Side-chain recognition between a nanobody and a Clp protease subunit

The target was the ATP-dependent Clp protease proteolytic subunit from Bacillaceae: MKKTLVVEYFSKIEDTLINQVILEIEKAAVNGFERVVLLIASTGGDTDAGIKGYNYLKSMIDKIQIITFNVGFVESAAISLYCGGEERYAVPTSHFLIHQARQNYSSYTVNKIKNEIKLIKENNKRSISVIKDNVVQSNRKVLEAYYAGTTLSPKEAENWGLINAQTNGIDDNYFKAIGSNYEYFSLYK

The starting binder was a nanobody (VHH): QVQLVESGGGLVQPGGSLRLSCAASGFAVRNRYMSWVRQAPGEGFEWVSSIRRSGKTEDGDSAKGRFTTSRDDAKNTLYLQMSNLQPEDTGVYYCATVHFNFVEYVISSWGQGTQVTVSS

Computed backbone of the complex, before any changes:
Amino acid sequence: MKKTLVVEYFSKIEDTLINQVILEIEKAAVNGFERVVLLIASTGGDTDAGIKGYNYLKSMIDKIQIITFNVGFVESAAISLYCGGEERYAVPTSHFLIHQARQNYSSYTVNKIKNEIKLIKENNKRSISVIKDNVVQSNRKVLEAYYAGTTLSPKEAENWGLINAQTNGIDDNYFKAIGSNYEYFSLYK
Amino acid sequence: QVQLVESGGGLVQPGGSLRLSCAASGFAVRNRYMSWVRQAPGEGFEWVSSIRRSGKTEDGDSAKGRFTTSRDDAKNTLYLQMSNLQPEDTGVYYCATVHFNFVEYVISSWGQGTQVTVSS
């Protein structure tokens, strides 16, 4: 059994937590780990942090095997992190939620509102690009789903090419991994 | 429904070449971790070669340097190009889908297999 680091990401997407994921994976790579399994249950959060996580995981594909699992829900900015896996799986009872960035406005100057609108458009463009690069679904349908706010079942995600397959029995196999070449690192806040 | 149909097997002389095909339906081969597996008479199954979503290939010890796995995403077809075949390569060759179950890779679907026979 490959020496494996299991990272449990069960929190919102935040820059400090993504930095901890990066640190733990770098430590694993120099300590002879062959694989990272990233278990994700997240409603999303910071778009920049999600994309940073995505880019980091992609940069590591030739150095350490990276596999991501949706173990309940992967939503919004968490989809970017999830797409960093070179193999991607989901439990049958999970879902993915694809939706556009949202921003609340208070009473501000016209220039502040313009800058915030520009940021939202850029975040949408980058998030769409990550999804587009990691699915076989047409660009037009990705755009439509993104702006409509679309929930994908694991079967729909499989048809999109977002996941390799659904996987059953992760709780039983988690149990079998105890006392093996598996080490665990959990992130919750 | 997932289906995998292998073809292209046959009788060849030692040193010969064959190209096996695996036509897939019910899923897109570019989305899956795909493998070739073989079974010699009276033996267990032996992993031959695999191709990942990225197109990255991995070879088993017996296939290294002689066999090449590829796919044609437009035809939804997986290929195994075999060269310098020897009598010990004789067996039934299967195309399979593979998934990771958190602990190990398991075969989730098989084809019916195609016979390869290498003899003089």

Residues are numbered sequentially along each chain, not by an antibody scheme. The site centred on a largely hydrophobic target surface, formed by strand residues including Val37, Leu39, Phe69 and Tyr89 and by helical Ile170 and Tyr174. The binder's CDR3 covered it, while CDR1 lay near target Val136 and Asn164, and CDR2 near target Glu87 and Arg88.

All structures and effects on binding described here were computed, not measured. Each trial was compared with the parent sequence, the best design up to that point.

Trial 1. Phenylalanine in place of Val103, in CDR3, made predicted binding much weaker. The valine had rested against Asn173 on a target helix. The variant could not be placed reliably, so crowding by the larger ring is only a possible explanation.

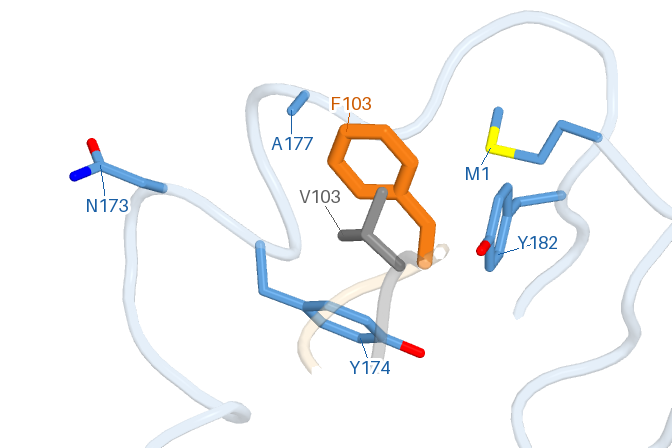
Phenylalanine replacing Val103 near target Asn173 and Tyr174, with the old side chain gray, the new one orange and target residues blue. In every panel, a dashed line is a polar contact in that particular model; only those that persist from model to model count as bonds in the text.

Trial 2. Tyrosine in place of Arg52 (CDR2), with aspartate in place of Phe100 (CDR3), sharply decreased predicted affinity. The arginine had formed a salt bridge with target Glu87, and the phenylalanine had lain against target Arg35, Ile67, Phe69 and Tyr89. No dependable arrangement emerged. Losing an ion pair and putting a charge on a largely nonpolar surface could each have been costly.

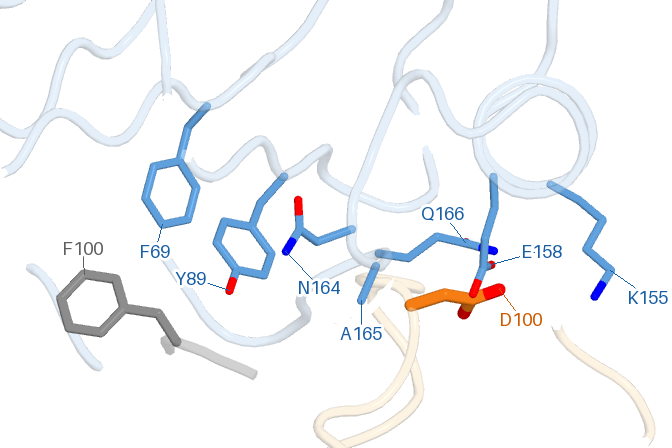
Aspartate replacing Phe100 near target Phe69 and Tyr89, with the variant overlaid on the parent's pose.

Trial 3. Phenylalanine in place of Asn31, in CDR1, left predicted binding essentially unchanged. The asparagine had only grazed the target. The ring settled against target Val136 and Gly161, and its backbone hydrogen-bonded to target Asn164, but these contacts brought no net advantage. The substitution was not kept.

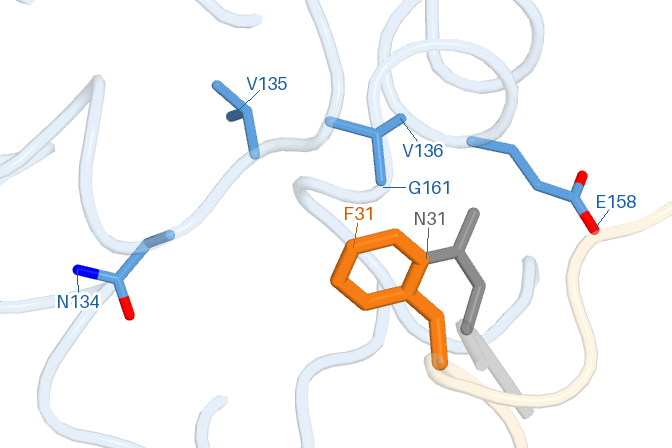
Phenylalanine replacing Asn31 beside target Val136 and Gly161.

Trial 4. With valine in place of Arg53, in CDR2, the predicted effect was neutral. The arginine had hydrogen-bonded to target Asn164 and the Gly161 backbone, but sat near the like charge of target Arg88. Valine touched target Glu86 instead, and binder Phe102 gained contact with target Tyr184. Relief of repulsion may have offset the lost bonds. The parent stood.

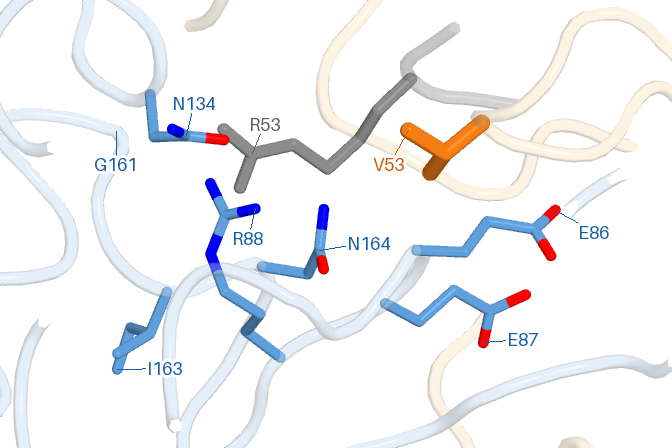
Valine replacing Arg53 near target Glu86, Arg88 and Asn164.

Trial 5. Glutamine in place of His99, in CDR3, increased predicted affinity. Histidine had contacted target Tyr89 and Ala165, whereas glutamine retained only Tyr89. Further along the loop, Phe100 reached target Val37, and Val103 gained a backbone hydrogen bond to target Arg35 and contact with target Lys176, although Phe102 lost target Asn173 and Tyr174. The more flexible side chain perhaps let CDR3 settle better. This variant became the parent sequence.

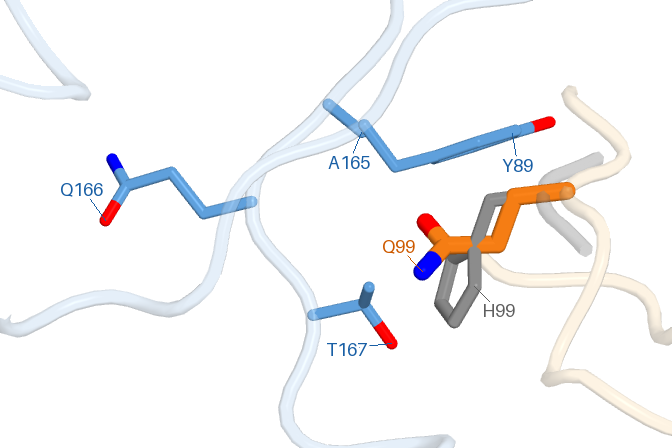
Glutamine replacing His99 beside target Tyr89 and Ala165.

Trial 6. Glutamate in place of Arg53, together with leucine in place of Tyr105 (CDR3), made the nanobody far less likely to bind, by the model. The tyrosine had hydrogen-bonded to target Gln65 and Glu87, which a leucine side chain cannot do. Glutamate reversed the charge near target Arg88, but also near acidic Glu86. The variant's placement was uncertain, and neither substitution could be singled out.

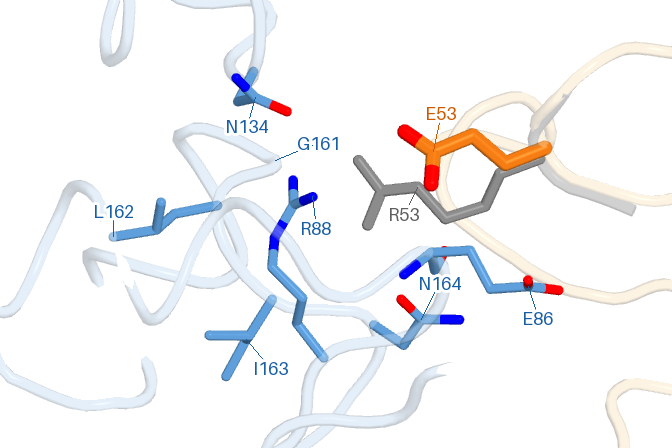
Glutamate replacing Arg53 near target Glu86 and Arg88, with the variant overlaid on the parent's pose.

Trial 7. Alanine in place of Arg32, in CDR1, weakened predicted binding. The arginine had paired with target Glu158, lain against target Asn164 and hydrogen-bonded to its backbone. Alanine made no lasting contact, and binder Gln99 also lost target Tyr89. A methyl group apparently lacked the reach and polarity this position needed.

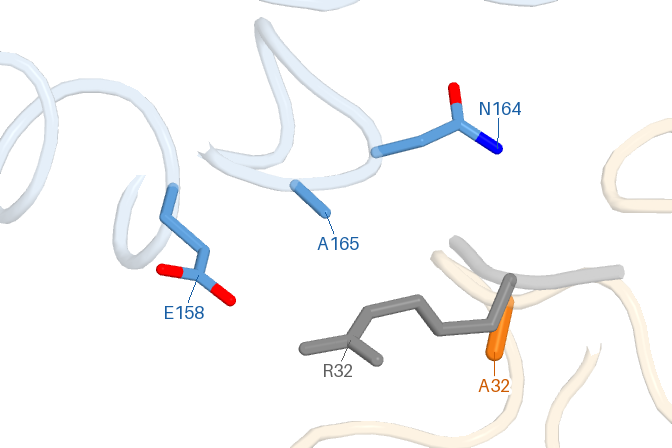
Alanine replacing Arg32 near target Glu158 and Asn164.

Trial 8. Aspartate in place of Asn101 and leucine in place of Phe102, both in CDR3, had a negative predicted effect. Position 101 lost its backbone hydrogen bond to target Asn173. The phenylalanine had spanned target Val6, Val37, Leu39, Ile170, Ala177 and Tyr182, while leucine covered only Val37, Phe69 and Ile170, though it kept the backbone bond to Tyr182. Binder Glu104 also lost a salt bridge with target Lys176. Poorer filling of the hydrophobic pocket is plausible, but the new charge may have contributed.

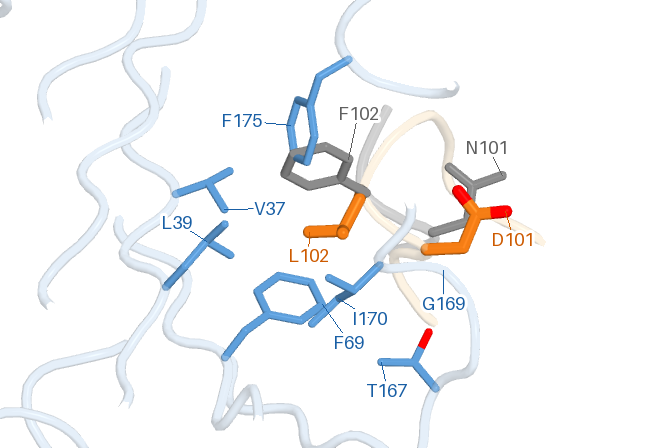
Leucine replacing Phe102 and aspartate replacing Asn101, near target Val37, Phe69 and Ile170.

Trial 9. Predicted affinity decreased steeply with phenylalanine in place of Arg32 and glutamate in place of Arg53. Both arginines had donated hydrogen bonds around target Asn164, a role neither new side chain could fill. No reliable complex was obtained, and the share of each substitution remained unknown.

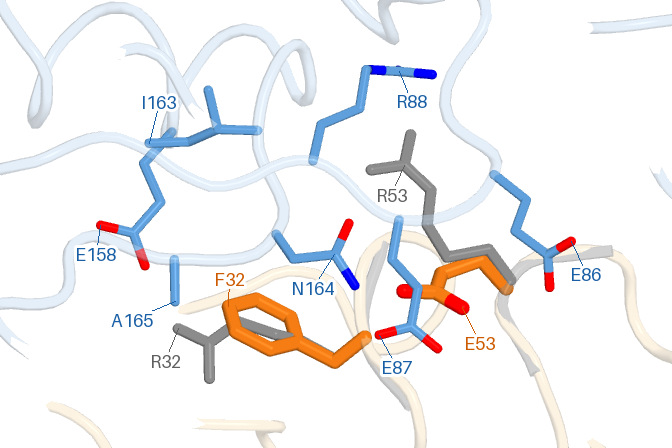
Phenylalanine replacing Arg32 and glutamate replacing Arg53 near target Glu158 and Asn164, with the variant overlaid on the parent's pose.

Trial 10. Phenylalanine in place of Val29, in CDR1, gave weaker predicted binding. Neither residue held a contact with the target. Binder Asn31 gained a hydrogen bond to the target Gly161 backbone, but Arg32 lost its salt bridge with target Glu158, and Arg53 its bonds to target Gly161 and Asn164. The effect was presumably indirect, through the shape of the loop.

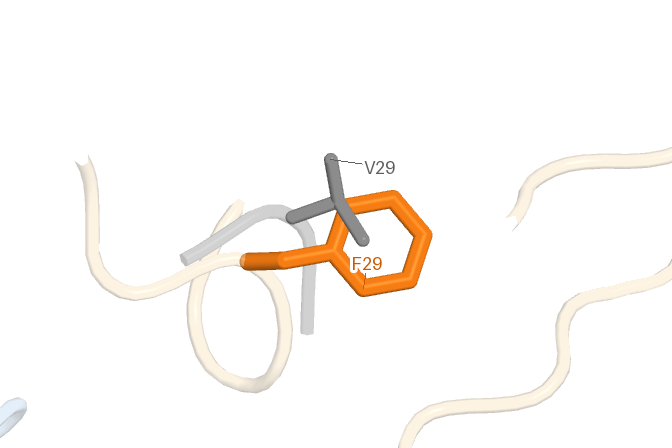
Phenylalanine replacing Val29, with no target residue close enough to be drawn.

Trial 11. Isoleucine in place of Asn31, combined with arginine in place of Tyr105, decreased predicted affinity. Isoleucine kept the contact with target Gly161 and added a backbone hydrogen bond to target Asn164. The new arginine exchanged the tyrosine's hydrogen bonds for a salt bridge with target Glu87, close to the positive charge of target Lys2. Binder Arg52 lost its own bridge to Glu87, so the arginines may have competed, although the isoleucine could not be excluded as a cause.

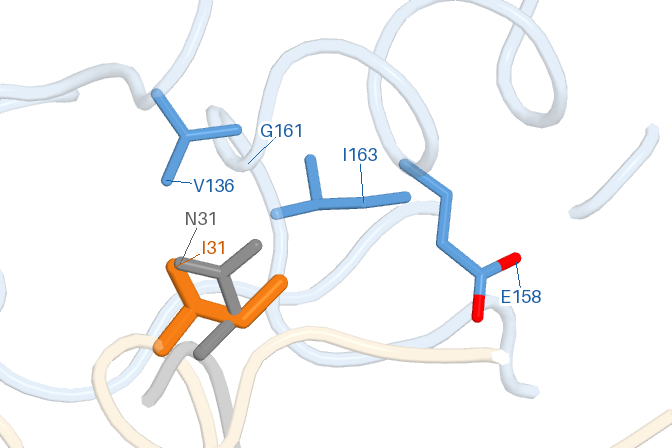
Isoleucine replacing Asn31 near target Val136 and Gly161.

Trial 12. With phenylalanine in place of both Val29 and Asn31, predicted binding was stronger. Phe29 remained out of contact, while Phe31 extended beyond target Gly161 to Asn134, Val135 and Val136 and made a backbone hydrogen bond to Asn164. Binder Ala28 took over from Arg30 against target Val136, and Arg32 lost its bridge to target Glu158. Phe29 alone had been unfavorable, and Phe31 alone neutral on the earlier parent, suggesting that one ring shaped the loop for the other. Both were carried into the new parent sequence.

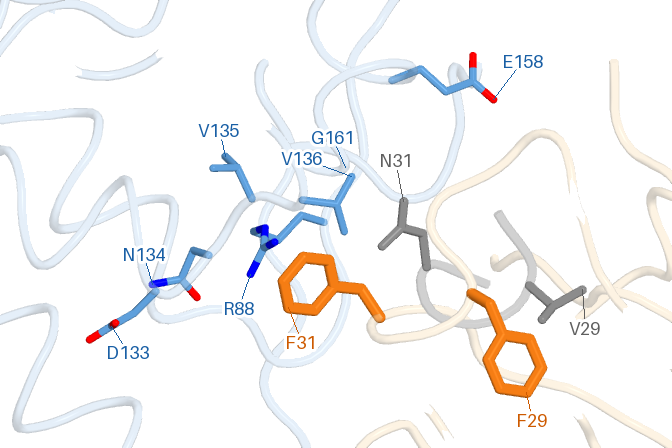
Phenylalanines replacing Val29 and Asn31, shown with target Asn134, Val135, Val136 and Gly161.

Trial 13. Threonine in place of Phe100 had a strongly negative predicted effect. It hydrogen-bonded to target Tyr89 and Asn164 but gave up the ring's contacts with target Arg35, Ile67 and Phe69. The nanobody shifted, and its Arg32 lost hold of target Asn164. Small polar contacts seemed a poor exchange for broad nonpolar burial.

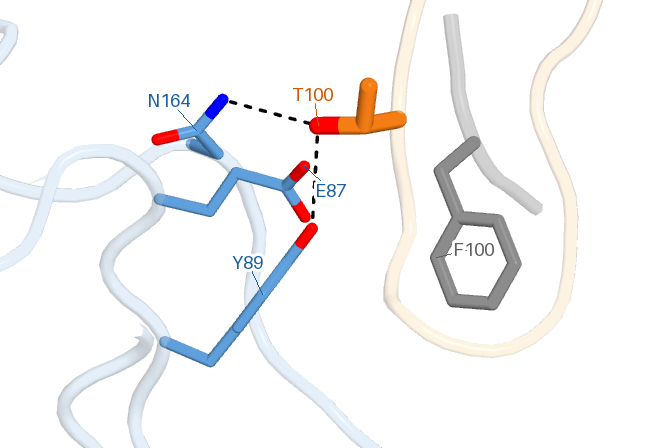
Threonine replacing Phe100 near target Tyr89 and Asn164, with the parent overlaid on the variant's pose.

Trial 14. Histidine in place of Ala28, in CDR1, made predicted binding far weaker. It kept alanine's contact with target Val136, reached target Asn159 and Gly161, and hydrogen-bonded to the target backbone at Glu158 and Asn159. However, binder Arg32 no longer lay against target Asn164, and Arg52 lost a salt bridge with target Glu86. The extra bulk may have displaced the loops, but the contacts did not explain so large a loss.

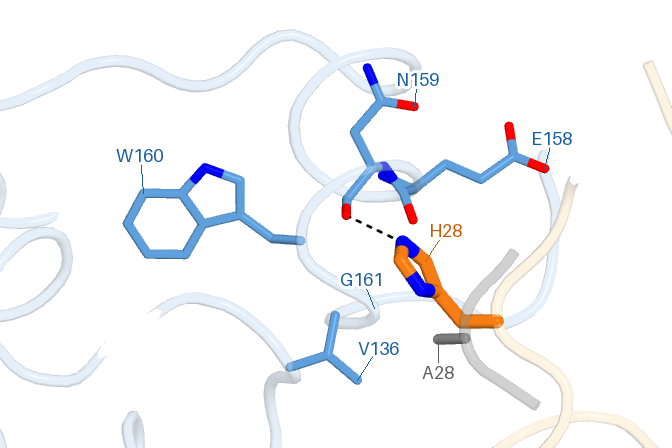
Histidine replacing Ala28 beside target Val136, Glu158 and Asn159.

Trial 15. Tryptophan in place of Phe31, with threonine in place of Tyr105, left the nanobody much less likely to bind, by the model. No trustworthy pose was found. Tryptophan may have been too large for the surface around target Val136, or threonine too short to reach target Gln65 and Glu87; the trial could not distinguish these.

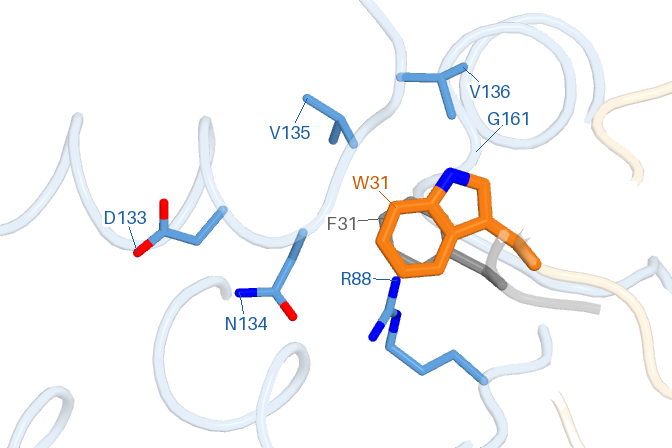
Tryptophan replacing Phe31 near target Asn134, Val136 and Gly161.

Trial 16. Proline in place of Tyr105 greatly decreased predicted affinity. The hydrogen bonds to target Gln65 and Glu87 disappeared, leaving only a glancing contact with target Arg35. Binder Phe100 also lost target Phe69, and Ala28 and Phe31 lost target Val136. Both the missing phenol and proline's constraint on the backbone may have mattered.

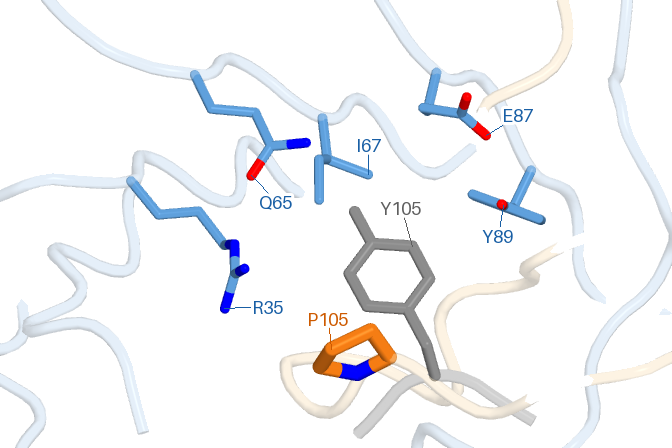
Proline replacing Tyr105 near target Arg35, Gln65 and Glu87.

Trial 17. Serine in place of Arg53 left predicted affinity about level. In this parent the arginine had leaned on target Glu86, near the positive charges of target Lys58 and Arg88. Serine scarcely reached Glu86, but binder Arg52 gained contact with it and with target Gln65. As with valine earlier, the arginine appeared dispensable, though the parent was retained.

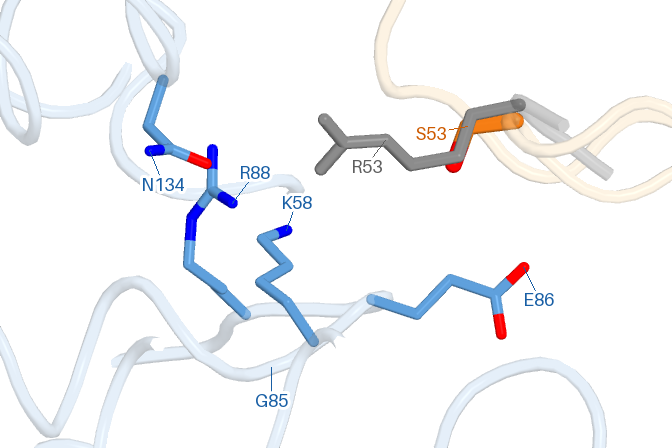
Serine replacing Arg53 near target Lys58, Glu86 and Arg88.

Trial 18. Tyrosine in place of Ser54, in CDR2, made no appreciable difference to predicted binding. Serine had only brushed target Glu86, whereas tyrosine lay against target Ile61 and Glu86 and hydrogen-bonded to target Lys58. These peripheral contacts apparently added little, and the substitution was not adopted.

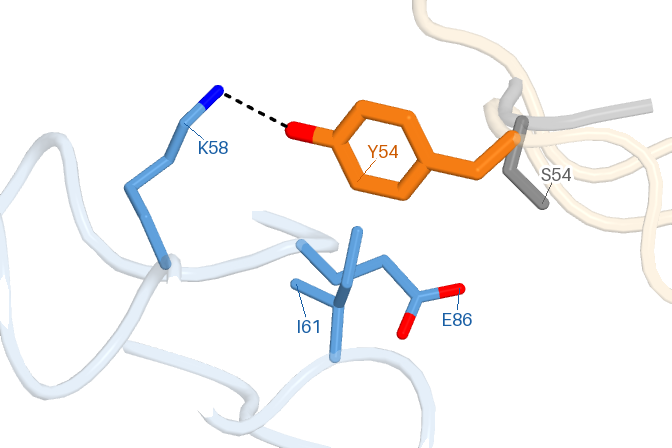
Tyrosine replacing Ser54 beside target Lys58, Ile61 and Glu86.

The best design came from trial 12 and carried Phe29, Phe31 and Gln99. Its predicted binding was much stronger than that of the starting nanobody, although its interface was modelled with only moderate confidence.

Its sequence was: QVQLVESGGGLVQPGGSLRLSCAASGFAFRFRYMSWVRQAPGEGFEWVSSIRRSGKTEDGDSAKGRFTTSRDDAKNTLYLQMSNLQPEDTGVYYCATVQFNFVEYVISSWGQGTQVTVSS

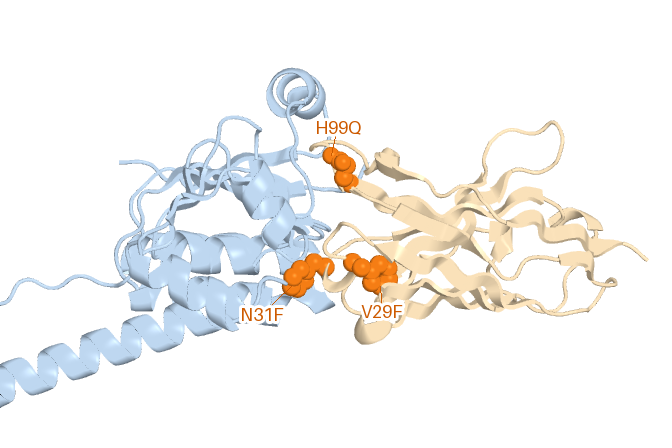
The final complex, with the target pale blue, the binder pale orange and the side chains that differ from the start as orange spheres.

The predictions favored a binder anchored by CDR3. They supported phenylalanine at position 100, against target Ile67, Phe69 and Tyr89, and less directly at 102, in the pocket lined by target Val37, Leu39 and Ile170. Glutamine was preferred to histidine at 99, and valine to phenylalanine at 103. Tyrosine at 105 supplied hydrogen bonds to target Gln65 and Glu87, and every variant lacking it fared worse, though only proline was tested alone. In CDR1, the predictions favored phenylalanines at 29 and 31 as a pair, with the latter against target residues 134 to 136, and a long hydrogen-bond donor such as arginine at 32, facing target Asn164.

Binder positions 53 and 54 were more tolerant, although glutamate at 53 appeared only in strongly disfavored pairs. The changes to avoid, by these predictions, were added bulk at 28 or 103, a small polar residue at 100, truncation at 32 and proline at 105. Extra contacts at the rim did not by themselves improve predicted binding.